# Shaping a minibinder against an IS200-like transposase domain

A tryptophan marks this site, lying in a loop beside a helix rich in basic side chains. It belongs to the target, a transposase IS200-like domain-containing protein from unclassified bacteria.

Target sequence: MKLKKCKRFNDLNCAHELTFSCYKNQSFLTKERTRSYFIEAVVQAKEKHNFHLWAYVIMPEHVHMLIYPIYENYSISNILLSIKQSVSRKALIYLRKHNPDGLKWLATGQKHTPYRFWQDGGGYDRNVISREALIKMVDYIHNNPVRRGLVKNPEDWKWSSIKGWSGNGKGPIPIDIDSFPVI

Starting minibinder, 70 residues: DEEQERRVDEANEKAMEKAKEEGIELTADMPEDEVLFIIAKLMLKLGLDDVVENILPKGDEEFLAAVRSD

Predicted starting complex, target first:
Amino acid sequence: MKLKKCKRFNDLNCAHELTFSCYKNQSFLTKERTRSYFIEAVVQAKEKHNFHLWAYVIMPEHVHMLIYPIYENYSISNILLSIKQSVSRKALIYLRKHNPDGLKWLATGQKHTPYRFWQDGGGYDRNVISREALIKMVDYIHNNPVRRGLVKNPEDWKWSSIKGWSGNGKGPIPIDIDSFPVI
Amino acid sequence: DEEQERRVDEANEKAMEKAKEEGIELTADMPEDEVLFIIAKLMLKLGLDDVVENILPKGDEEFLAAVRSD
């Protein structure tokens, strides 16, 4: 049994790996419009909720984020709500106004929750405590497109933080790499 | 248009703050339409009626009536 330690991040905070998926694992995030909604949502959430973004990947049907809340009184539930609600709100408004036939892909068949952009629940939240676990998590996130057969090299996937880490450019969402713990 | 999207984002943030003030809990696992319904009602309380009408699809009068009836 391994003990978790939260010693290196403001003594009380941990880094969090967040994962959440589109409804029925559909590829809603292959579209430029929904990617833009997600990118905007993360940028806005960073400022509103005061967290560092260390790594991410936007997959066709789900996302991974590695974040570090800056202040002690934070809420992962509120961070997830801000991101997920912003994307789903904008997607539903767009579909209702400009492409009502597209709503069928979000339809649940349920009276009280007729549409969903995201899969049920708040998503997945895992504490990442040690520097070794953080480095492995960054690699895991960046290699997700390779493991899923989308590209042969992580650097070929435009929709991740890999280029900010490798020094070969910037991804679509600014990351706070200077705040990442070094040895 | 970009200005209208910014207005909707600002109204949404005001509604989220109003929810906190009134003790209305919004969580990440709530149904997305339920969250939108609550937010729309709070926007009406804040006098942001034009924003609510701009975010609803044409012909979705049942949803709008439900928002306004409470």

Every structure and outcome here is computed rather than measured, with binding predicted from a model's assessment of the interface. All replacements are in the binder, and each trial starts from the running best.

## Trial 1: D9N/P57A/D60Q

Binder Asp9 and Asp60 become neutral amides, and Pro57 in helix 3 becomes alanine. The starting design has no reliable placement on the target, so their partners are unknown. The variant ranks lower and is dropped. It cannot be placed reliably either, leaving no contacts to explain the result.

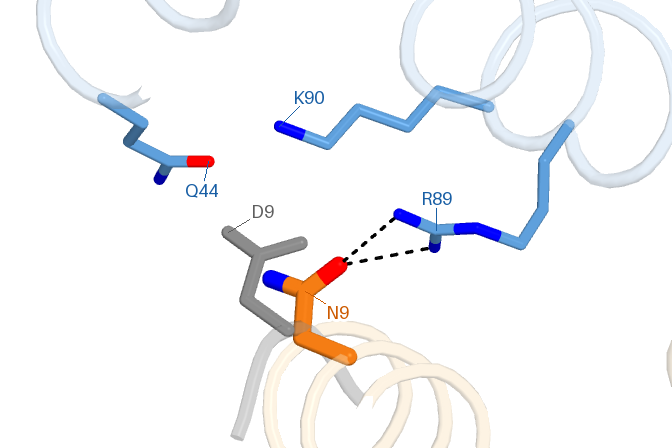
D9N near target Gln44, Arg89 and Lys90, with the old side chain gray, the new one orange and target residues blue. In every panel, a dashed line is a polar contact in that particular model; a bond that most other predictions lack is treated as absent in the text.

## Trial 2: D29E/P57L

Still on the starting design, loop residue Asp29 lengthens to glutamate and Pro57 becomes leucine. The pair comes out far ahead in the prediction and becomes the running best. The binder now has a defined position, with Glu29 hydrogen bonding to target Ser77 and Leu57 grazing target Arg96. Longer reach may help, as may relieving a helix of proline, but the effects cannot be separated.

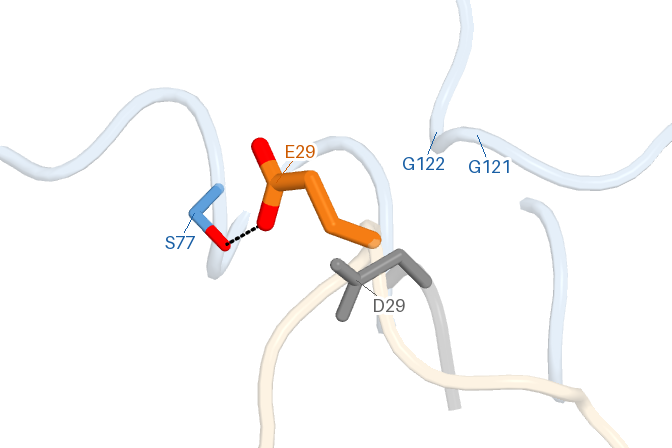
D29E beside target Ser77, Gly121 and Gly122.

## Trial 3: Q4N

Gln4, in the binder's first helix, only brushes target Lys97. Shortening it to asparagine leaves the ranking essentially unchanged, so glutamine stays. Asn4 makes the same glancing contact, suggesting that this position contributes little.

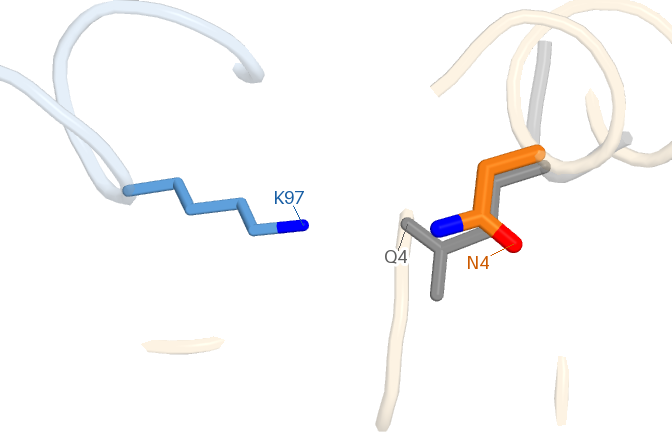
Q4N next to target Lys97.

## Trial 4: E29D/I39F

Glu29, hydrogen bonded to target Ser77, returns to aspartate, while Ile39, just touching target Gln85, becomes phenylalanine. This design ranks far lower. Asp29 loses the serine bond, and Phe39 gains nothing. Helix 1 also seems to shift, as binder Asp9 and Asn12 lose interactions with target Arg89 and Gln85. Either the shorter acid or the bulky ring could be responsible.

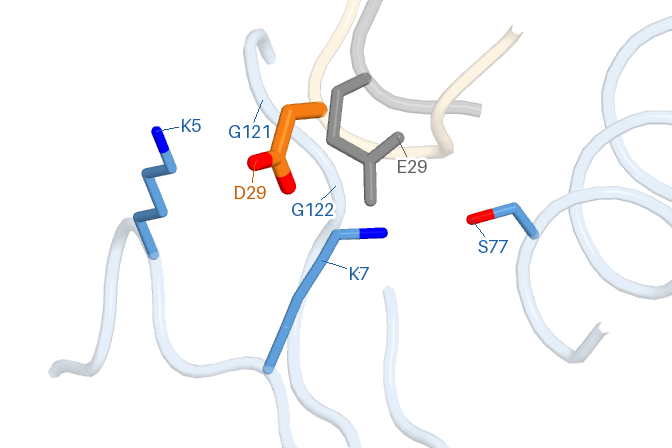
E29D with target Ser77, Gly121 and Gly122.

## Trial 5: D33N

Asp33 in helix 2 lies against target Thr113 and Pro114 and forms a salt bridge with Arg116. Its neutral counterpart, asparagine, comes out about level and is not adopted. Asn33 keeps the packing and trades the bridge for a hydrogen bond to the backbone of target His112. The charge therefore looks dispensable.

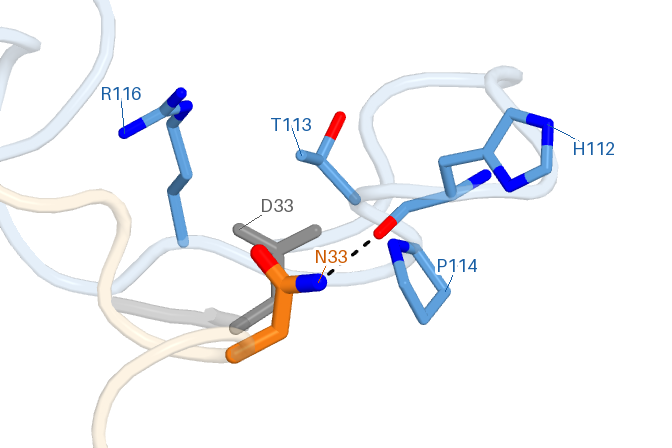
D33N among target His112, Thr113, Pro114 and Arg116.

## Trial 6: I39V/K58R

These conservative replacements alter Ile39 and Lys58, which skim target Gln85 and Arg96, respectively. The prediction hardly moves, and the running best stands. Val39 remains marginal, while Arg58 rests against target Lys97, where like charges may offset any benefit from packing.

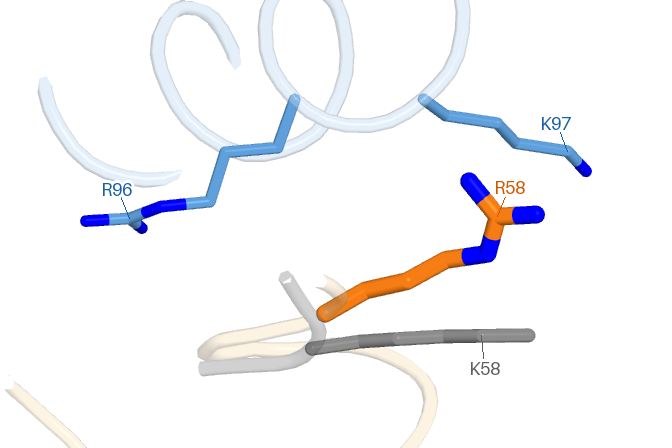
K58R near target Arg96 and Lys97.

## Trial 7: D1Q/T27F

Asp1, salt bridged to target Lys97, becomes glutamine, and Thr27, at the fringe of target Ser77 and Leu81, becomes phenylalanine. The variant falls far behind in the prediction. Gln1 makes only faint contacts, and Phe27 finds no real packing. The lost bridge may matter, or the binder's loop may accommodate an aromatic ring poorly.

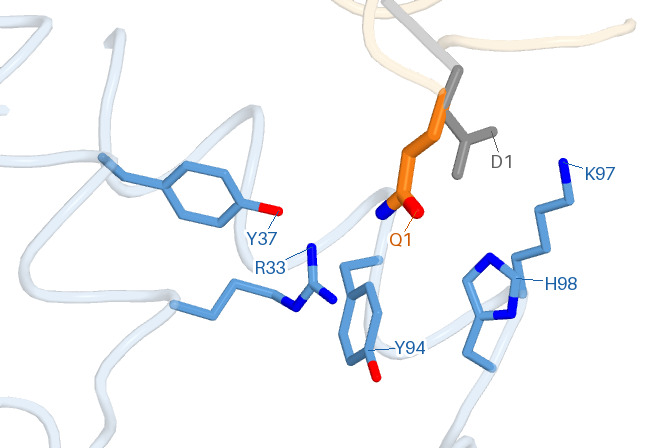
D1Q with target Arg33, Tyr37, Tyr94, Lys97 and His98.

## Trial 8: E32D

Binder Glu32 hydrogen bonds to target Ser88 and the backbone of Phe117 and Trp118, the site's tryptophan, and leans on Arg116 and Trp118. With aspartate here the design ranks higher and becomes the running best.

Asp32 keeps the backbone bonds and packs against Ser88 and Trp118. Nearby, binder Glu29 gains a main-chain hydrogen bond with target Gly121, and binder Pro31 meets target Arg116. The shorter side chain probably draws this stretch closer. Binder Asp1 loses its salt bridge, so that interaction appears inessential.

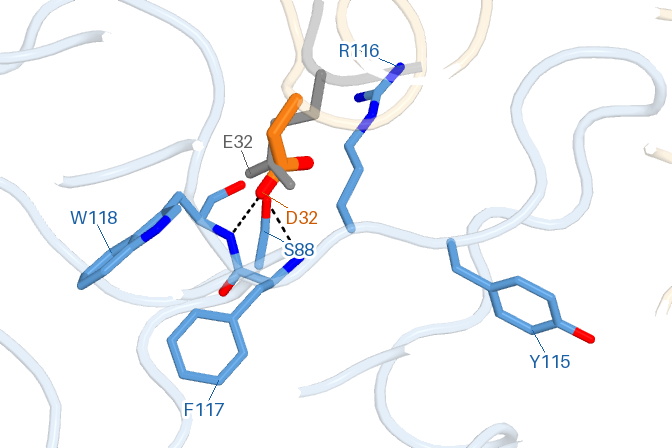
E32D against target Ser88, Arg116, Phe117 and Trp118.

## Trial 9: E5K/D60L

Glu5, close to the like-charged target Glu40, becomes lysine. Asp60, which packs and pairs with target Arg96, becomes leucine. The result ranks far lower, and the binder no longer has a dependable position. Removing the arginine's acidic partner is a plausible cause, though adding lysine near a basic surface could also hurt.

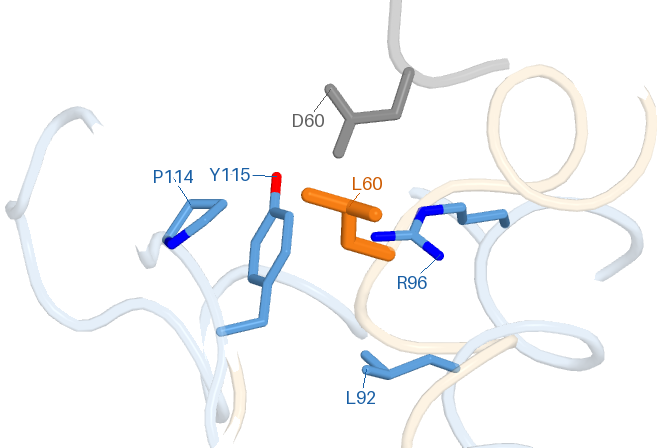
D60L laid onto the earlier design's pose, near target Leu92, Arg96, Pro114 and Tyr115.

## Trial 10: L57K/F63L

Lysine replaces Leu57, which grazes target Arg96, and leucine replaces Phe63, which covers target His112 and Pro114. Together they come out far behind. Lys57 sits near the positive charge of target Lys97, and Leu63 retains His112 but misses Pro114. Repulsion and reduced packing may both contribute.

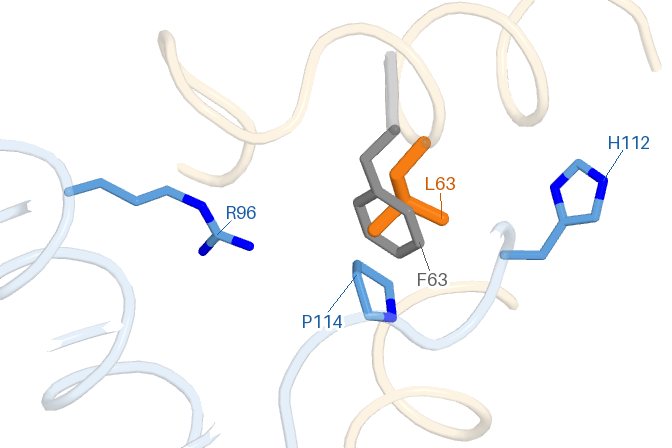
F63L beside target Arg96, His112 and Pro114.

## Trial 11: P31D/D33E

Pro31 rests on target Arg116, while Asp33 bridges to that arginine and touches target Thr113. Making them aspartate and glutamate puts the design far lower in the ranking. Asp31 takes over the salt bridge but approaches target Asp120, and Glu33 turns toward target Arg96 and Tyr115. The binder's loop loses contacts with target Leu81 and Gly121, which the new salt bridges apparently cannot make up for.

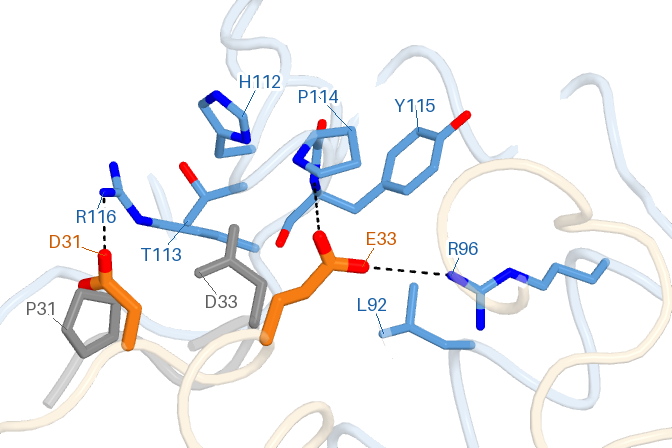
P31D/D33E with target Arg96, Pro114, Tyr115 and Arg116.

## Trial 12: T27A/D33E/E62L

Asp33, paired with target Arg116, again becomes glutamate. Thr27, lightly touching target Ser77 and Leu81, becomes alanine, and Glu62, skimming target Lys111, becomes leucine. The combination comes out behind. Glu33 keeps the bridge and adds a hydrogen bond to target Gln110, while Ala27 and Leu62 remain peripheral. Binder Ala28 loses its packing against target Leu81, a possible cost that cannot be assigned to one replacement.

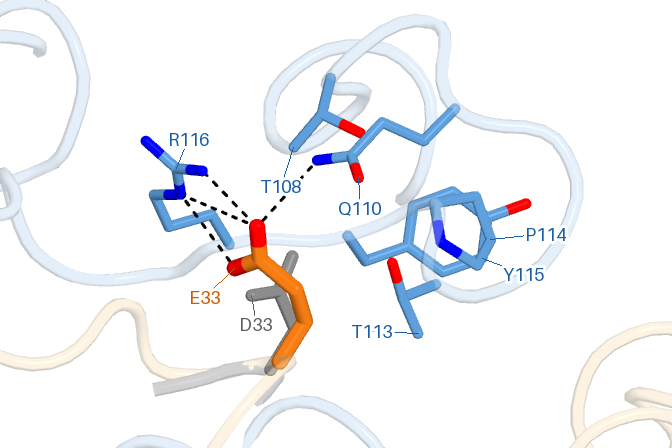
D33E near target Gln110, Thr113 and Arg116.

## Trial 13: D33L

Leucine alone now replaces Asp33, the neighbor of target Thr113 and Arg116. It ranks far lower. Leu33 lies against target Pro114 and Tyr115 instead, and the binder loses backbone hydrogen bonds to target Gly121 and Arg96. Since neutral asparagine is tolerated, branched hydrophobic bulk is a likelier problem than lost charge.

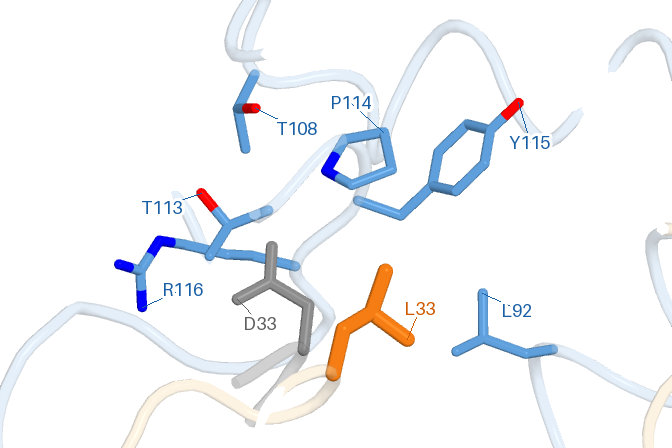
D33L among target Thr113, Pro114, Tyr115 and Arg116.

## Trial 14: N12L/E29T

Asn12, hydrogen bonded to target Gln85 and Arg89, becomes leucine. Glu29, lying along target Gly121 and Gly122, becomes threonine. The prediction puts this pair far behind. Leucine's side chain cannot make the amide's hydrogen bonds and scarcely reaches Gln85, while Thr29 loses the main-chain bond to Gly121. Either loss could account for the drop.

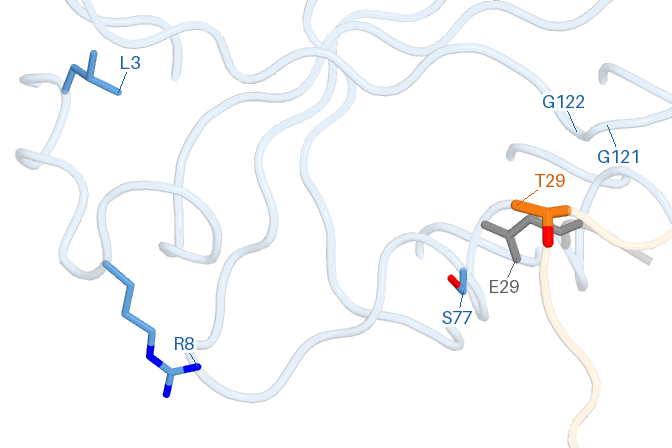
E29T near target Ser77, Gly121 and Gly122.

## Trial 15: D33E/A66H

Asp33, still against target Thr113 and Arg116, becomes glutamate, and Ala66 in helix 4, just within reach of target His112, becomes histidine. This version comes out ahead and is the new running best. Glu33 preserves the salt bridge, and His66 packs against His112. Fuller contact there is a reasonable explanation, although neither replacement is tested alone.

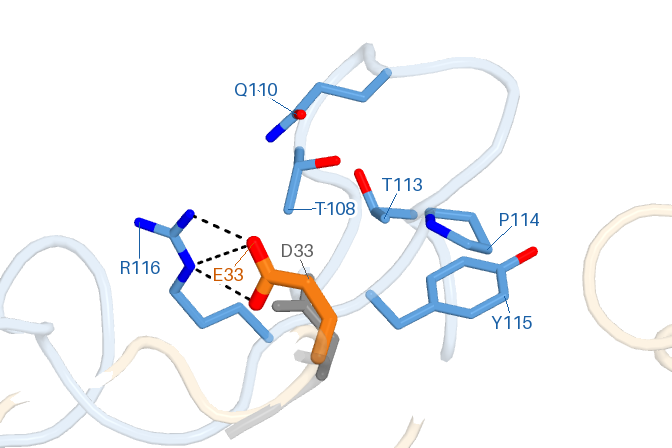
D33E beside target Thr113 and Arg116.

## Trial 16: E33A/F63Y/H66V

Alanine replaces Glu33, the partner of target Arg116. Phe63, against target His112 and Thr113, becomes tyrosine, and His66, also against His112, becomes valine. The design ranks higher, and all three replacements are carried forward.

Ala33 fits against Thr113 and Arg116, while binder Asp32 takes up the salt bridge. Tyr63 hydrogen bonds to the His112 backbone and covers target His112 and Pro114. Val66 contacts target Lys111 and His112, and binder Phe37 also reaches the histidine. This closer wrapping of the target loop may outweigh the loss of binder Glu29's bond to Gly121.

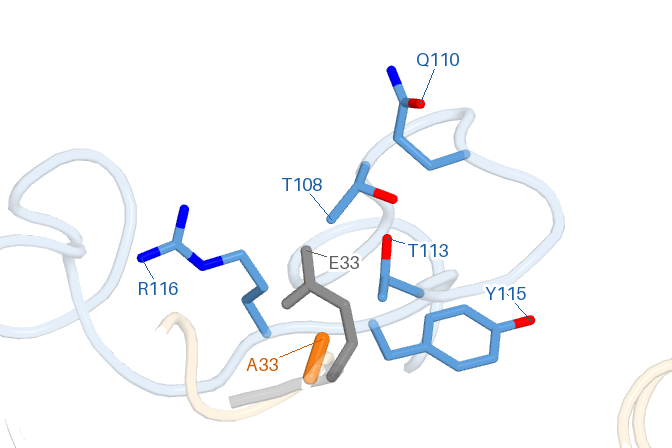
E33A with target Thr113, Tyr115 and Arg116.

## Trial 17: E29R/L57D

Glu29, now only brushing target Ser77, Gly121 and Gly122, becomes arginine, and Leu57, at the edge of target Arg96, becomes aspartate. The variant ranks far lower and cannot be positioned with confidence. Such light contacts do not explain so large a fall. Arginine may suit the basic target poorly, or aspartate may destabilize helix 3.

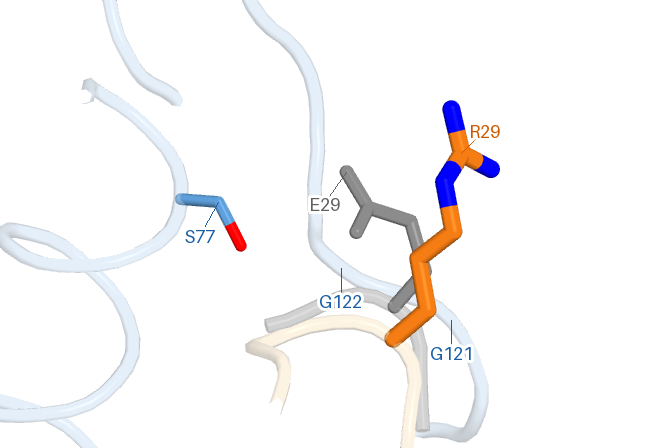
E29R with target Ser77, Gly121 and Gly122.

## What the target wants

The best design overall comes from trial 16. It carries D29E/E32D/D33A/P57L/F63Y/A66V relative to the start, ranks far higher, and has a confidently predicted interface.

Final sequence: DEEQERRVDEANEKAMEKAKEEGIELTAEMPDAEVLFIIAKLMLKLGLDDVVENILLKGDEEYLAVVRSD

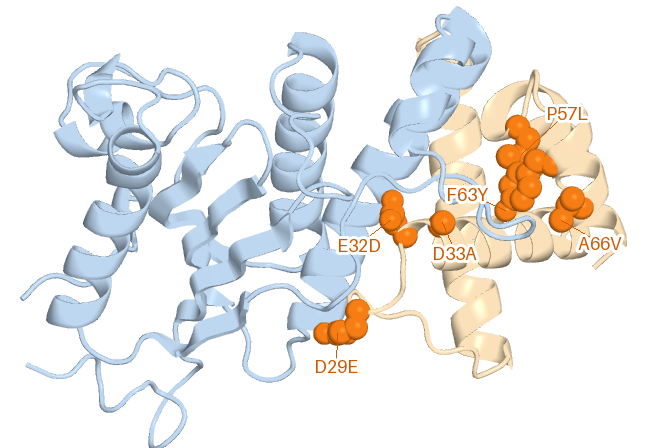
The final complex, with the target pale blue, the binder pale orange and side chains that differ from the start as orange spheres.

The predictions favor a short acid at binder position 32, engaging target Ser88, Arg116 and the backbone of Phe117 and Trp118. Binder Asp9, Glu13 and Asp60 meet the positive charges of target Arg89, Lys48 and Arg96, respectively, while the amide of binder Asn12 bonds to Gln85 and Arg89. Binder Val8, Ala28, Val35, Leu36 and Leu56 supply nonpolar packing along the target's helix, with the Ala28 backbone also bonding to Ser77 and Lys84.

Around the target's His112 loop, the favored combination is aromatic side chains at binder positions 37 and 63, valine at 66 and alanine at 33. Position 33 needs no charge, but leucine there is strongly disfavored.

The predictions also favor keeping Glu29 and Leu57 despite their slight contacts, though that evidence comes from combined replacements. With the same caution, they argue against removing Asn12 or Asp60, loosening the loop around Ala28, and placing like charges near target Lys97 or Asp120.